Our target was bL21, a protein of the large subunit of the bacterial ribosome. The site was a patch of strands and neighbouring loops, and the binder was a nanobody, numbered here sequentially rather than by an antibody scheme.

The target sequence: MYAIIETGGKQIKVEEGQSIFVEKVDAADGENVTFDKVLVVGGGETKVGAPYVDGASVTAKVEKQGRQKKINVFKYKPKKNYKRKQGHRQPYTKLTVESIKA

The starting binder: QVQLQESGGGLVQPGGSLRLSCAASGFTSHVLRLYWVRQAPGEGREWVSVILPQLDEIYYADSVKGRFTIARDNVKNTLYLLMDSLKSDDTAVYYCAATLYDYRTDKSEFHWGQGTQVTVSS

Predicted starting complex, target first:
Amino acid sequence: MYAIIETGGKQIKVEEGQSIFVEKVDAADGENVTFDKVLVVGGGETKVGAPYVDGASVTAKVEKQGRQKKINVFKYKPKKNYKRKQGHRQPYTKLTVESIKA
Amino acid sequence: QVQLQESGGGLVQPGGSLRLSCAASGFTSHVLRLYWVRQAPGEGREWVSVILPQLDEIYYADSVKGRFTIARDNVKNTLYLLMDSLKSDDTAVYYCAATLYDYRTDKSEFHWGQGTQVTVSS
């Protein structure tokens, strides 16, 4: 069984026991967090939300808070062929998926 | 502003085919999901098919799997639903929908079209 969750404008496919990286959530290391914006539950009979699957949630344990590797944050509109990889260090939270409620 | 305009509905005999189109305009935010949903008379809305562009994944409801195909044309900003082997149970208003993410507000926005009627009757 898997779920697809929405967090921080991203869609992340998750399974129980998996480690994932998400946009920073405000929680202490070892604390559980719950994601209720569940887009899809699959692996058996598929449920799709419109917009979210009612009653579905994903519980995960916070492993650590961190920041992505530093990259340069420069002037607005640096180059014509600018790539989306340029920016500042983004905060992230590493989680272990504990359970998926369908 | 975001606009979704469905077309291609109509009356068709059982076993027939239709192609629904959804012209999209005004997308200024990131597209998270594109959908077809339907509503039969006296019933609630039911999801039919969804594209998750970020994951490159497509889903179909069990009731339409193998008969319907969702597709998109990014050049024309058009979402399609190709319906084959239509049955009377497919009679419904079909809606195009989109979920967009606005990075400025950190919020998802949900948009619906006006719907197009599909009637399957002999």
């Amino acid at each position: 069984m898997y779920a697809i969750i929405e967090t921080g404008g991203k869609q992340i496919k998750v399974e129980e026991g998996q480690s994932i990286f998400v946009e920073k959530v405000d929680a202490a290391d070892g604390e559980n967090v719950t994601f209720d914006k569940v887009l899809v539950v699959g692996g058996g009979e598929t449920k799709v939300g419109a917009p979210y699957v009612d009653g579905a949630s994903v519980t995960a344990k916070v492993e650590k808070q961190g920041r992505q590797k530093k990259i340069n944050v420069f002037k607005y509109k640096p180059k014509k062929n600018y790539k989306r990889k340029q920016g500042h260090r983004q905060p992230y939270t590493k989680l272990t998926v504990e359970s998926i409620k369908a | 502003q975001v606009q979704l305009q469905e077309s291609g509905g109509g009356l068709v005999q059982p076993g027939g085919s239709l192609r629904l189109s959804c012209a999209a305009s005004g997308f200024t935010s990131h597209v998270l999901r594109l959908y077809w949903v339907r509503q039969a008379p006296g019933e609630g809305r039911e999801w039919v098919s969804v594209i998750l562009p970020q994951l490159d994944e497509i889903y179909y409801a069990d009731s339409v799997k193998g008969r319907f195909t969702i597709a998109r044309d990014n050049v024309k900003n058009t979402l399609y639903l190709l319906m084959d082997s239509l049955k009377s149970d497919d009679t419904a208003v079909y809606y195009c929908a989109a979920t967009l993410y606005d990075y400025r507000t950190d919020k998802s926005e949900f948009h619906w079209g006006q719907g197009t009627q599909v009637t399957v009757s002999s």

Every structure and binding effect here was computed, so take them as plausible estimates rather than measurements. Each variant was made from the best design so far, the incumbent.

The F110M variant was a keeper, predicted to bind far better. In CDR3, Phe110 had rested on target Pro51; methionine reached Ala50 as well, perhaps because a flexible chain fitted that loop more closely. Binder Arg33 also gained a salt bridge to target Glu6, and binder Tyr35 a hydrogen bond to the target's Gly49 backbone.

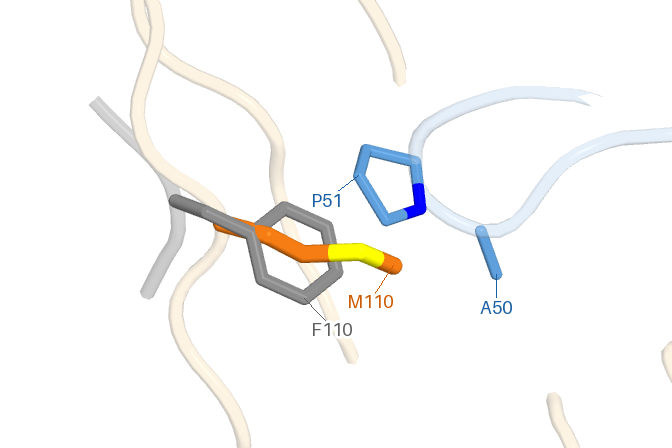
F110M beside Ala50 and Pro51, with the old side chain gray, the new one orange and target residues blue. Dashes in these pictures mark polar contacts in a single prediction; the discussion ignores those that don't recur across predictions.

For mutant S108K, predicted binding was greatly diminished. Ser108 in CDR3 had hydrogen-bonded to target Glu6 and Tyr52, but with lysine the binder could not be placed reliably. A positive charge near glutamate sounds attractive, yet there may have been too little room.

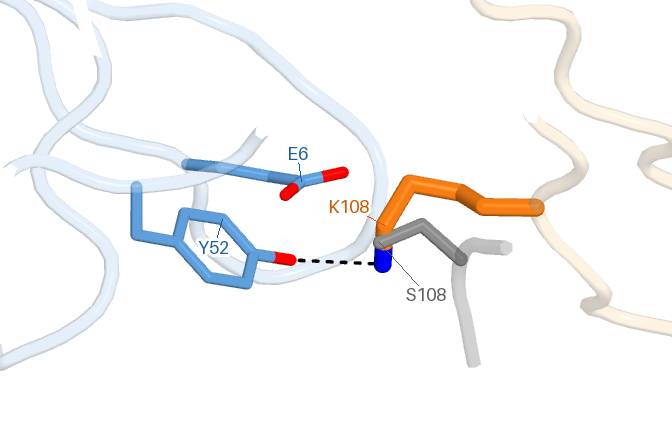
S108K with target Glu6 and Tyr52.

The D106G variant gained predicted affinity and became the incumbent. Asp106 in CDR3 had only grazed target Gly8 and Lys37, and glycine made no lasting contact. The contacts did not explain the gain, though a freer backbone may have helped.

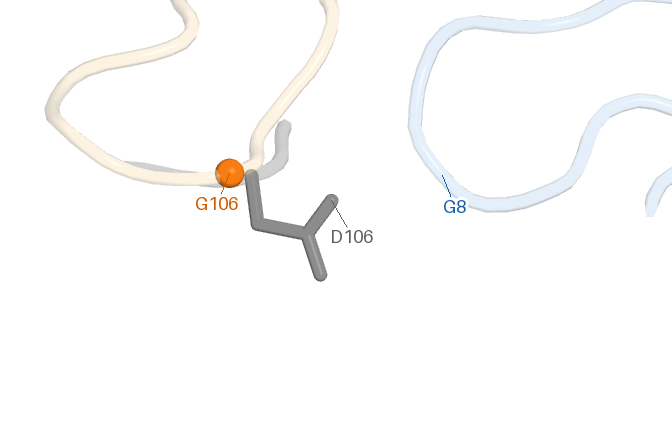
D106G near target Gly8.

With L52Y, the modelled complex seemed far more loosely bound. Leu52 in CDR2 had leaned on target Ile4, whereas tyrosine lay against Leu39 and Val40. Binder Tyr35 lost its hold on target Gly49, suggesting that the larger ring disturbed the wider fit.

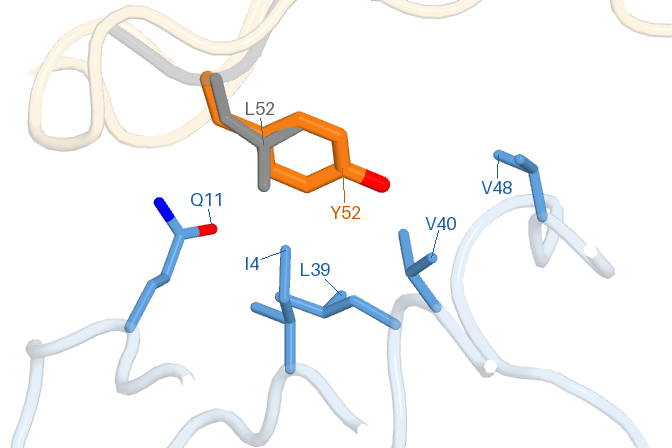
L52Y among target Ile4, Gln11, Leu39, Val40 and Val48.

The P53L variant brought no predicted gain or loss, so the incumbent stayed. Pro53 in CDR2 had no stable partner, and leucine merely brushed target Gln11. Contacts won and lost elsewhere apparently balanced.

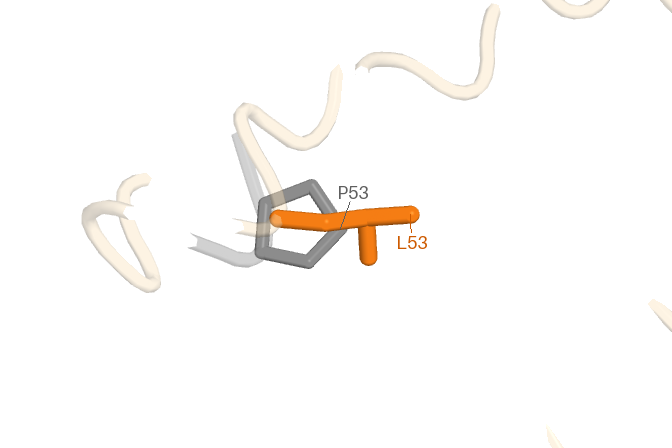
P53L, with no target residue close enough to draw.

For mutant Y35S/Q54S, computed binding fell sharply. Tyr35 in CDR1 had covered target Gly49 and Ala50 and bonded to the Gly49 backbone; serine did neither. Gln54 in CDR2 had hydrogen-bonded to target Gly9 and Gln11, while its replacement scarcely reached Gln11. Both serines were probably too short, but their effects could not be separated.

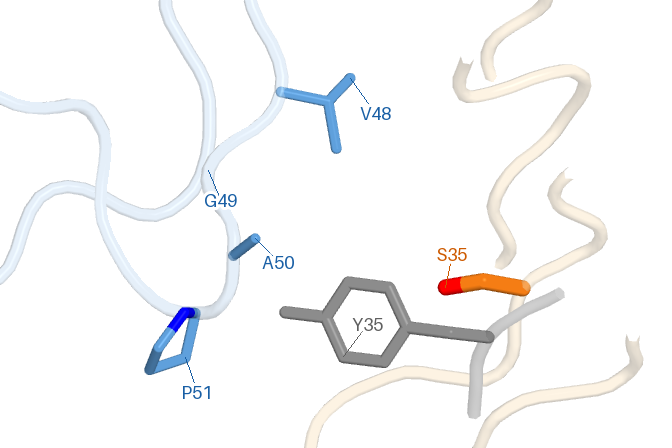
Y35S facing target Val48, Gly49, Ala50 and Pro51.

The V50I variant lost a great deal of predicted affinity. Val50 in CDR2 had sat against target Val48, which isoleucine, although larger, hardly touched. Binder Arg33 lost its salt bridge and Tyr35 its backbone bond, so an extra methyl group may have been enough to upset a snug fit.

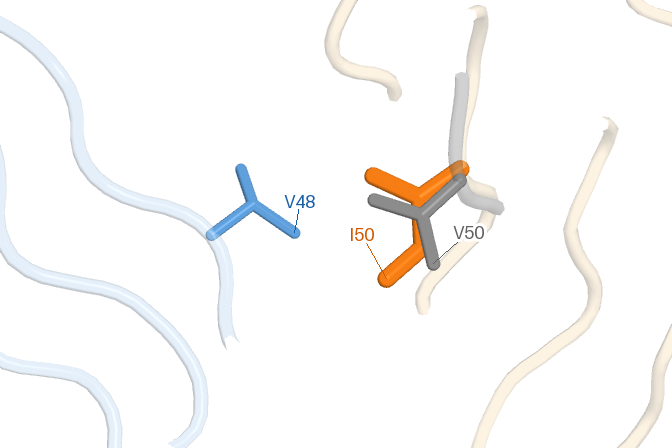
V50I beside target Val48.

With Y35T, the predicted complex seemed more loosely bound. Threonine gave up tyrosine's contacts with target Gly49 and Ala50, and binder Arg33 traded its salt bridge for bonds to the target backbone. Here position 35 changed alone, and a hydroxyl without the ring's reach appeared insufficient.

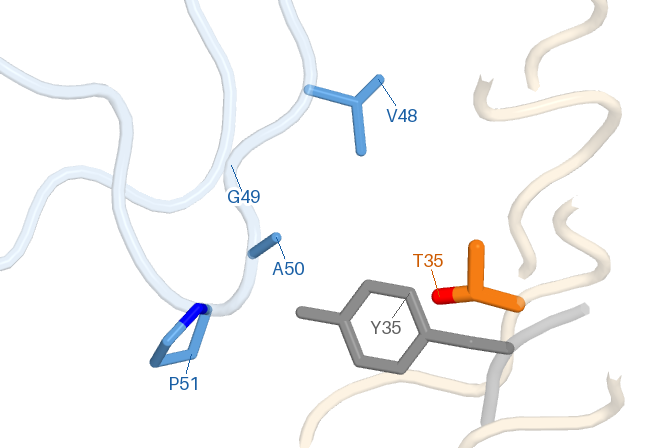
Y35T facing target Val48, Gly49, Ala50 and Pro51.

The V50F/L55S variant was dropped, predicted to bind far worse. In CDR2, Val50 had met target Val48, and Leu55 had met Ile4 and Gln11. No trustworthy arrangement emerged for the mutant. Crowding by phenylalanine, loss of leucine's nonpolar surface, or both could have been responsible.

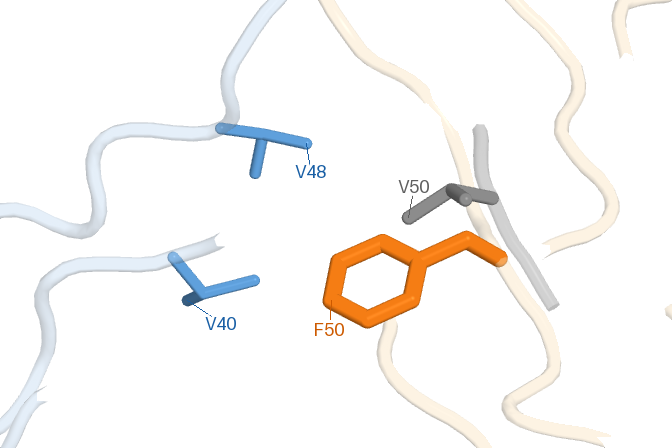
V50F with target Val40 and Val48.

For mutant S108N, expected binding was much diminished. Asparagine kept serine's hydrogen bonds to target Glu6 and Tyr52, but binder Tyr35 let go of target Gly49. As with lysine, size was a plausible culprit: a residue can keep its partners while displacing the rest of the interface.

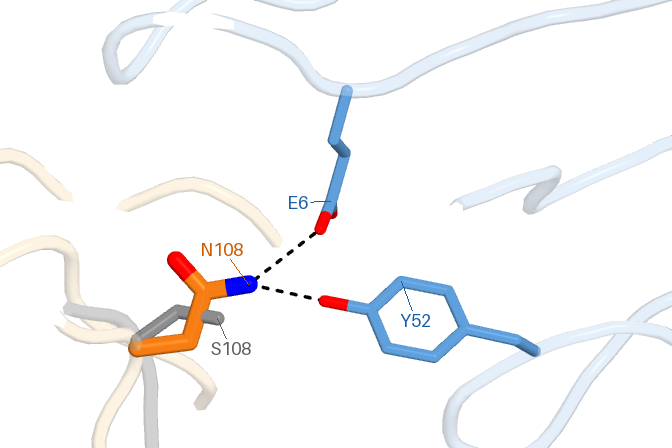
S108N with target Glu6 and Tyr52.

The H30N variant roughly kept its predicted affinity and was not adopted. His30 in CDR1 had only skimmed target Gly9, and asparagine found no regular partner, so there was apparently little to lose.

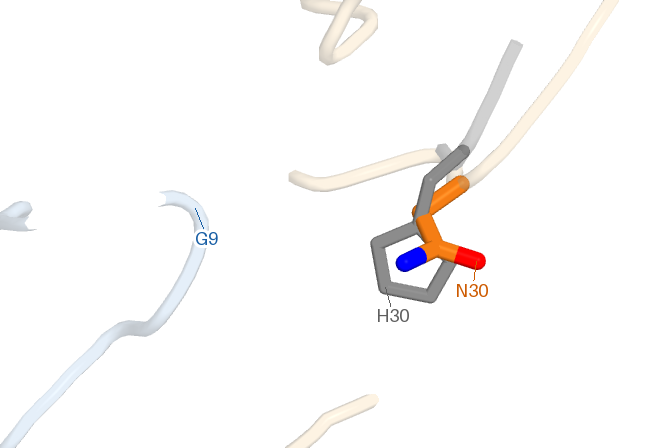
H30N near target Gly9.

With S108K, now tried alongside Gly106, the modelled complex again seemed far more loosely bound. Where serine had bonded to target Glu6 and Tyr52, lysine left the binder's placement uncertain. The nearby glycine had not rescued it.

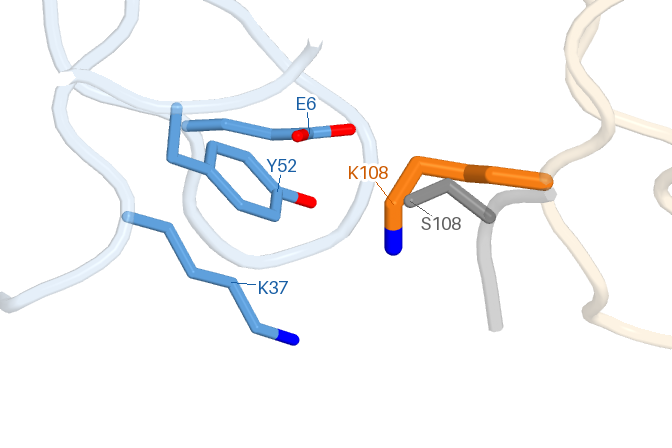
S108K with target Glu6, Lys37 and Tyr52.

The R33L/E57Q variant was a keeper, predicted to bind better. Arg33 in CDR1 had formed a salt bridge with target Glu6, bonded to Gln11 and rested on Leu39; leucine retained only Leu39. In CDR2, glutamine gave up Glu57's salt bridge to target Lys13. Meanwhile, binder Leu32 settled against target Gln11 and Leu39, and binder His30 bonded to the target's Gly9 backbone. Charged groups pay a price for leaving water, so nonpolar packing may have been the better bargain, though neither mutation could be credited alone.

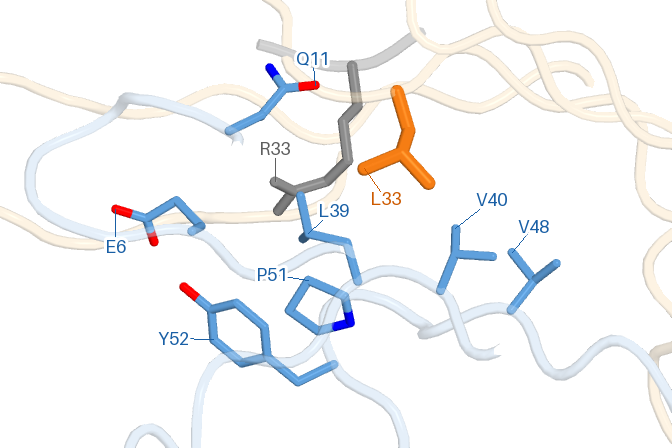
R33L amid target residues including Glu6, Gln11 and Leu39.

For mutant L33V/T99Y, predicted binding was about preserved, and the incumbent stood. Valine loosened leucine's contact with target Leu39. In CDR3, Thr99 had touched target Pro51, while tyrosine also spread over Glu6, Leu39 and Tyr52, hydrogen-bonding to Glu6 and Tyr52. Binder His30 and Tyr35 lost their bonds to the target backbone, perhaps cancelling those additions.

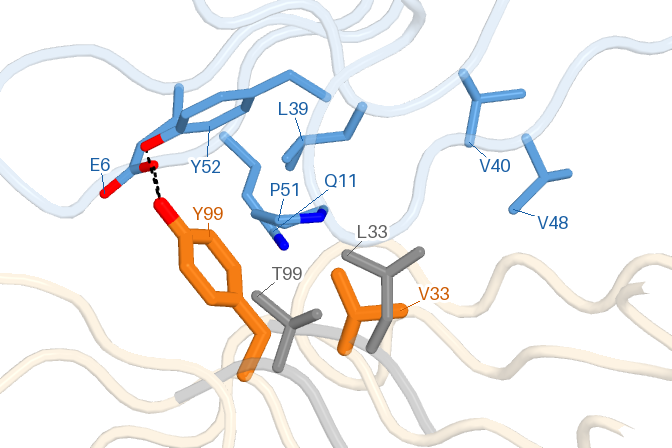
L33V/T99Y amid target residues including Glu6, Leu39, Pro51 and Tyr52.

The G106D variant kept about the same computed affinity, so glycine stayed. The Gly106 backbone had by now acquired a hydrogen bond to target Lys37; aspartate instead sat near the like charge of target Glu6. That looked unfavorable, so the contacts did not explain the tie. Glycine's earlier advantage may have depended on its surroundings.

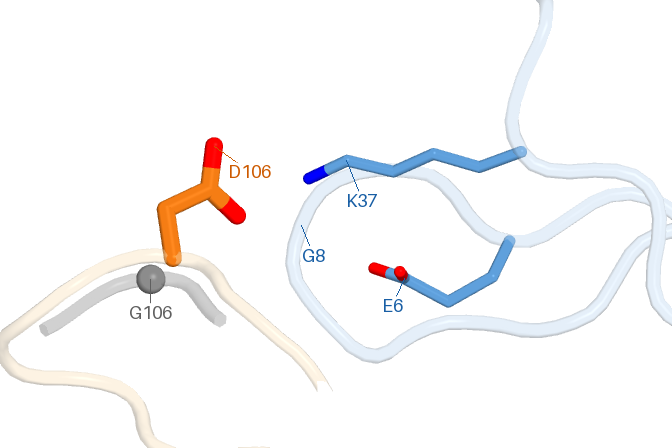
G106D with target Glu6, Gly8 and Lys37.

With H30P/L33R, the predicted complex seemed far more loosely bound. Binder His30 had bonded to target Gly9, and binder Leu33 had pressed on target Leu39, but the mutant had no dependable pose. Earlier incumbents had accommodated arginine, making proline's rigidity a suspect, although this pair could not establish that.

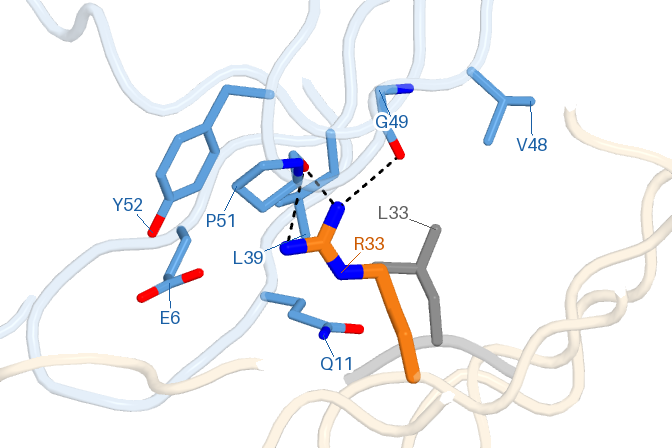
L33R amid target residues including Glu6, Gln11 and Leu39.

The Y35N variant was dropped, expected to bind worse. Tyrosine had lain against target Val48 and bonded to the Gly49 backbone; asparagine just grazed Val48. Like serine and threonine, it was probably too short to bridge the gap.

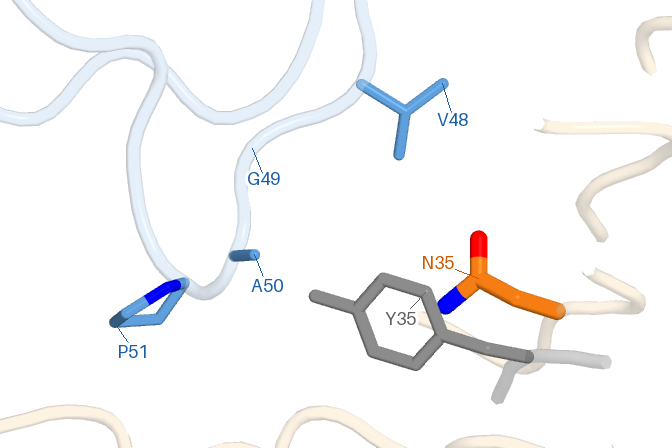
Y35N facing target Val48, Gly49, Ala50 and Pro51.

The best design therefore carried R33L/E57Q/D106G/F110M. It was predicted to bind far better than the start, with a confidently modelled interface.

Its sequence: QVQLQESGGGLVQPGGSLRLSCAASGFTSHVLLLYWVRQAPGEGREWVSVILPQLDQIYYADSVKGRFTIARDNVKNTLYLLMDSLKSDDTAVYYCAATLYDYRTGKSEMHWGQGTQVTVSS

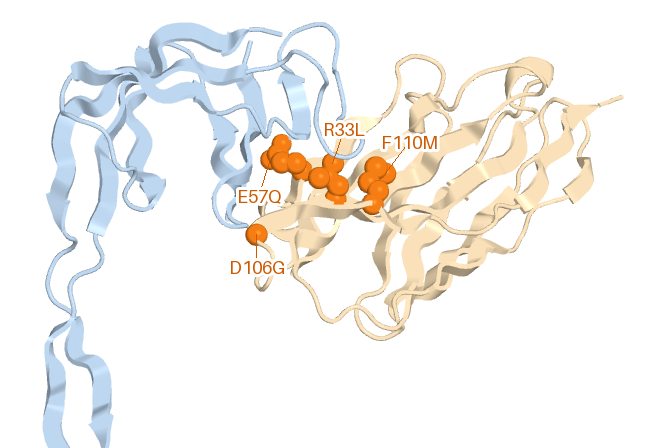
The whole final complex, target pale blue and binder pale orange, with side chains that differ from the start as orange spheres.

So what did this target want? The predictions favored largely nonpolar coverage: binder Leu32 and Leu33 on target Leu39, binder Leu52 and Leu55 on target Ile4, and a flexible Met110 against target Ala50 and Pro51. They also favored a compact Val50 against target Val48, a long Tyr35 reaching the target's Gly49 backbone, and a small Ser108 bonding to target Tyr52. Binder Trp47, Tyr59 and Tyr101 supplied further aromatic contacts but were never varied.

On the binder, the predictions disfavored larger residues at 50, 52 and 108, and short polar ones at 35. Salt bridges appeared dispensable, and the favored design was one whose side chains fitted without displacing their neighbours.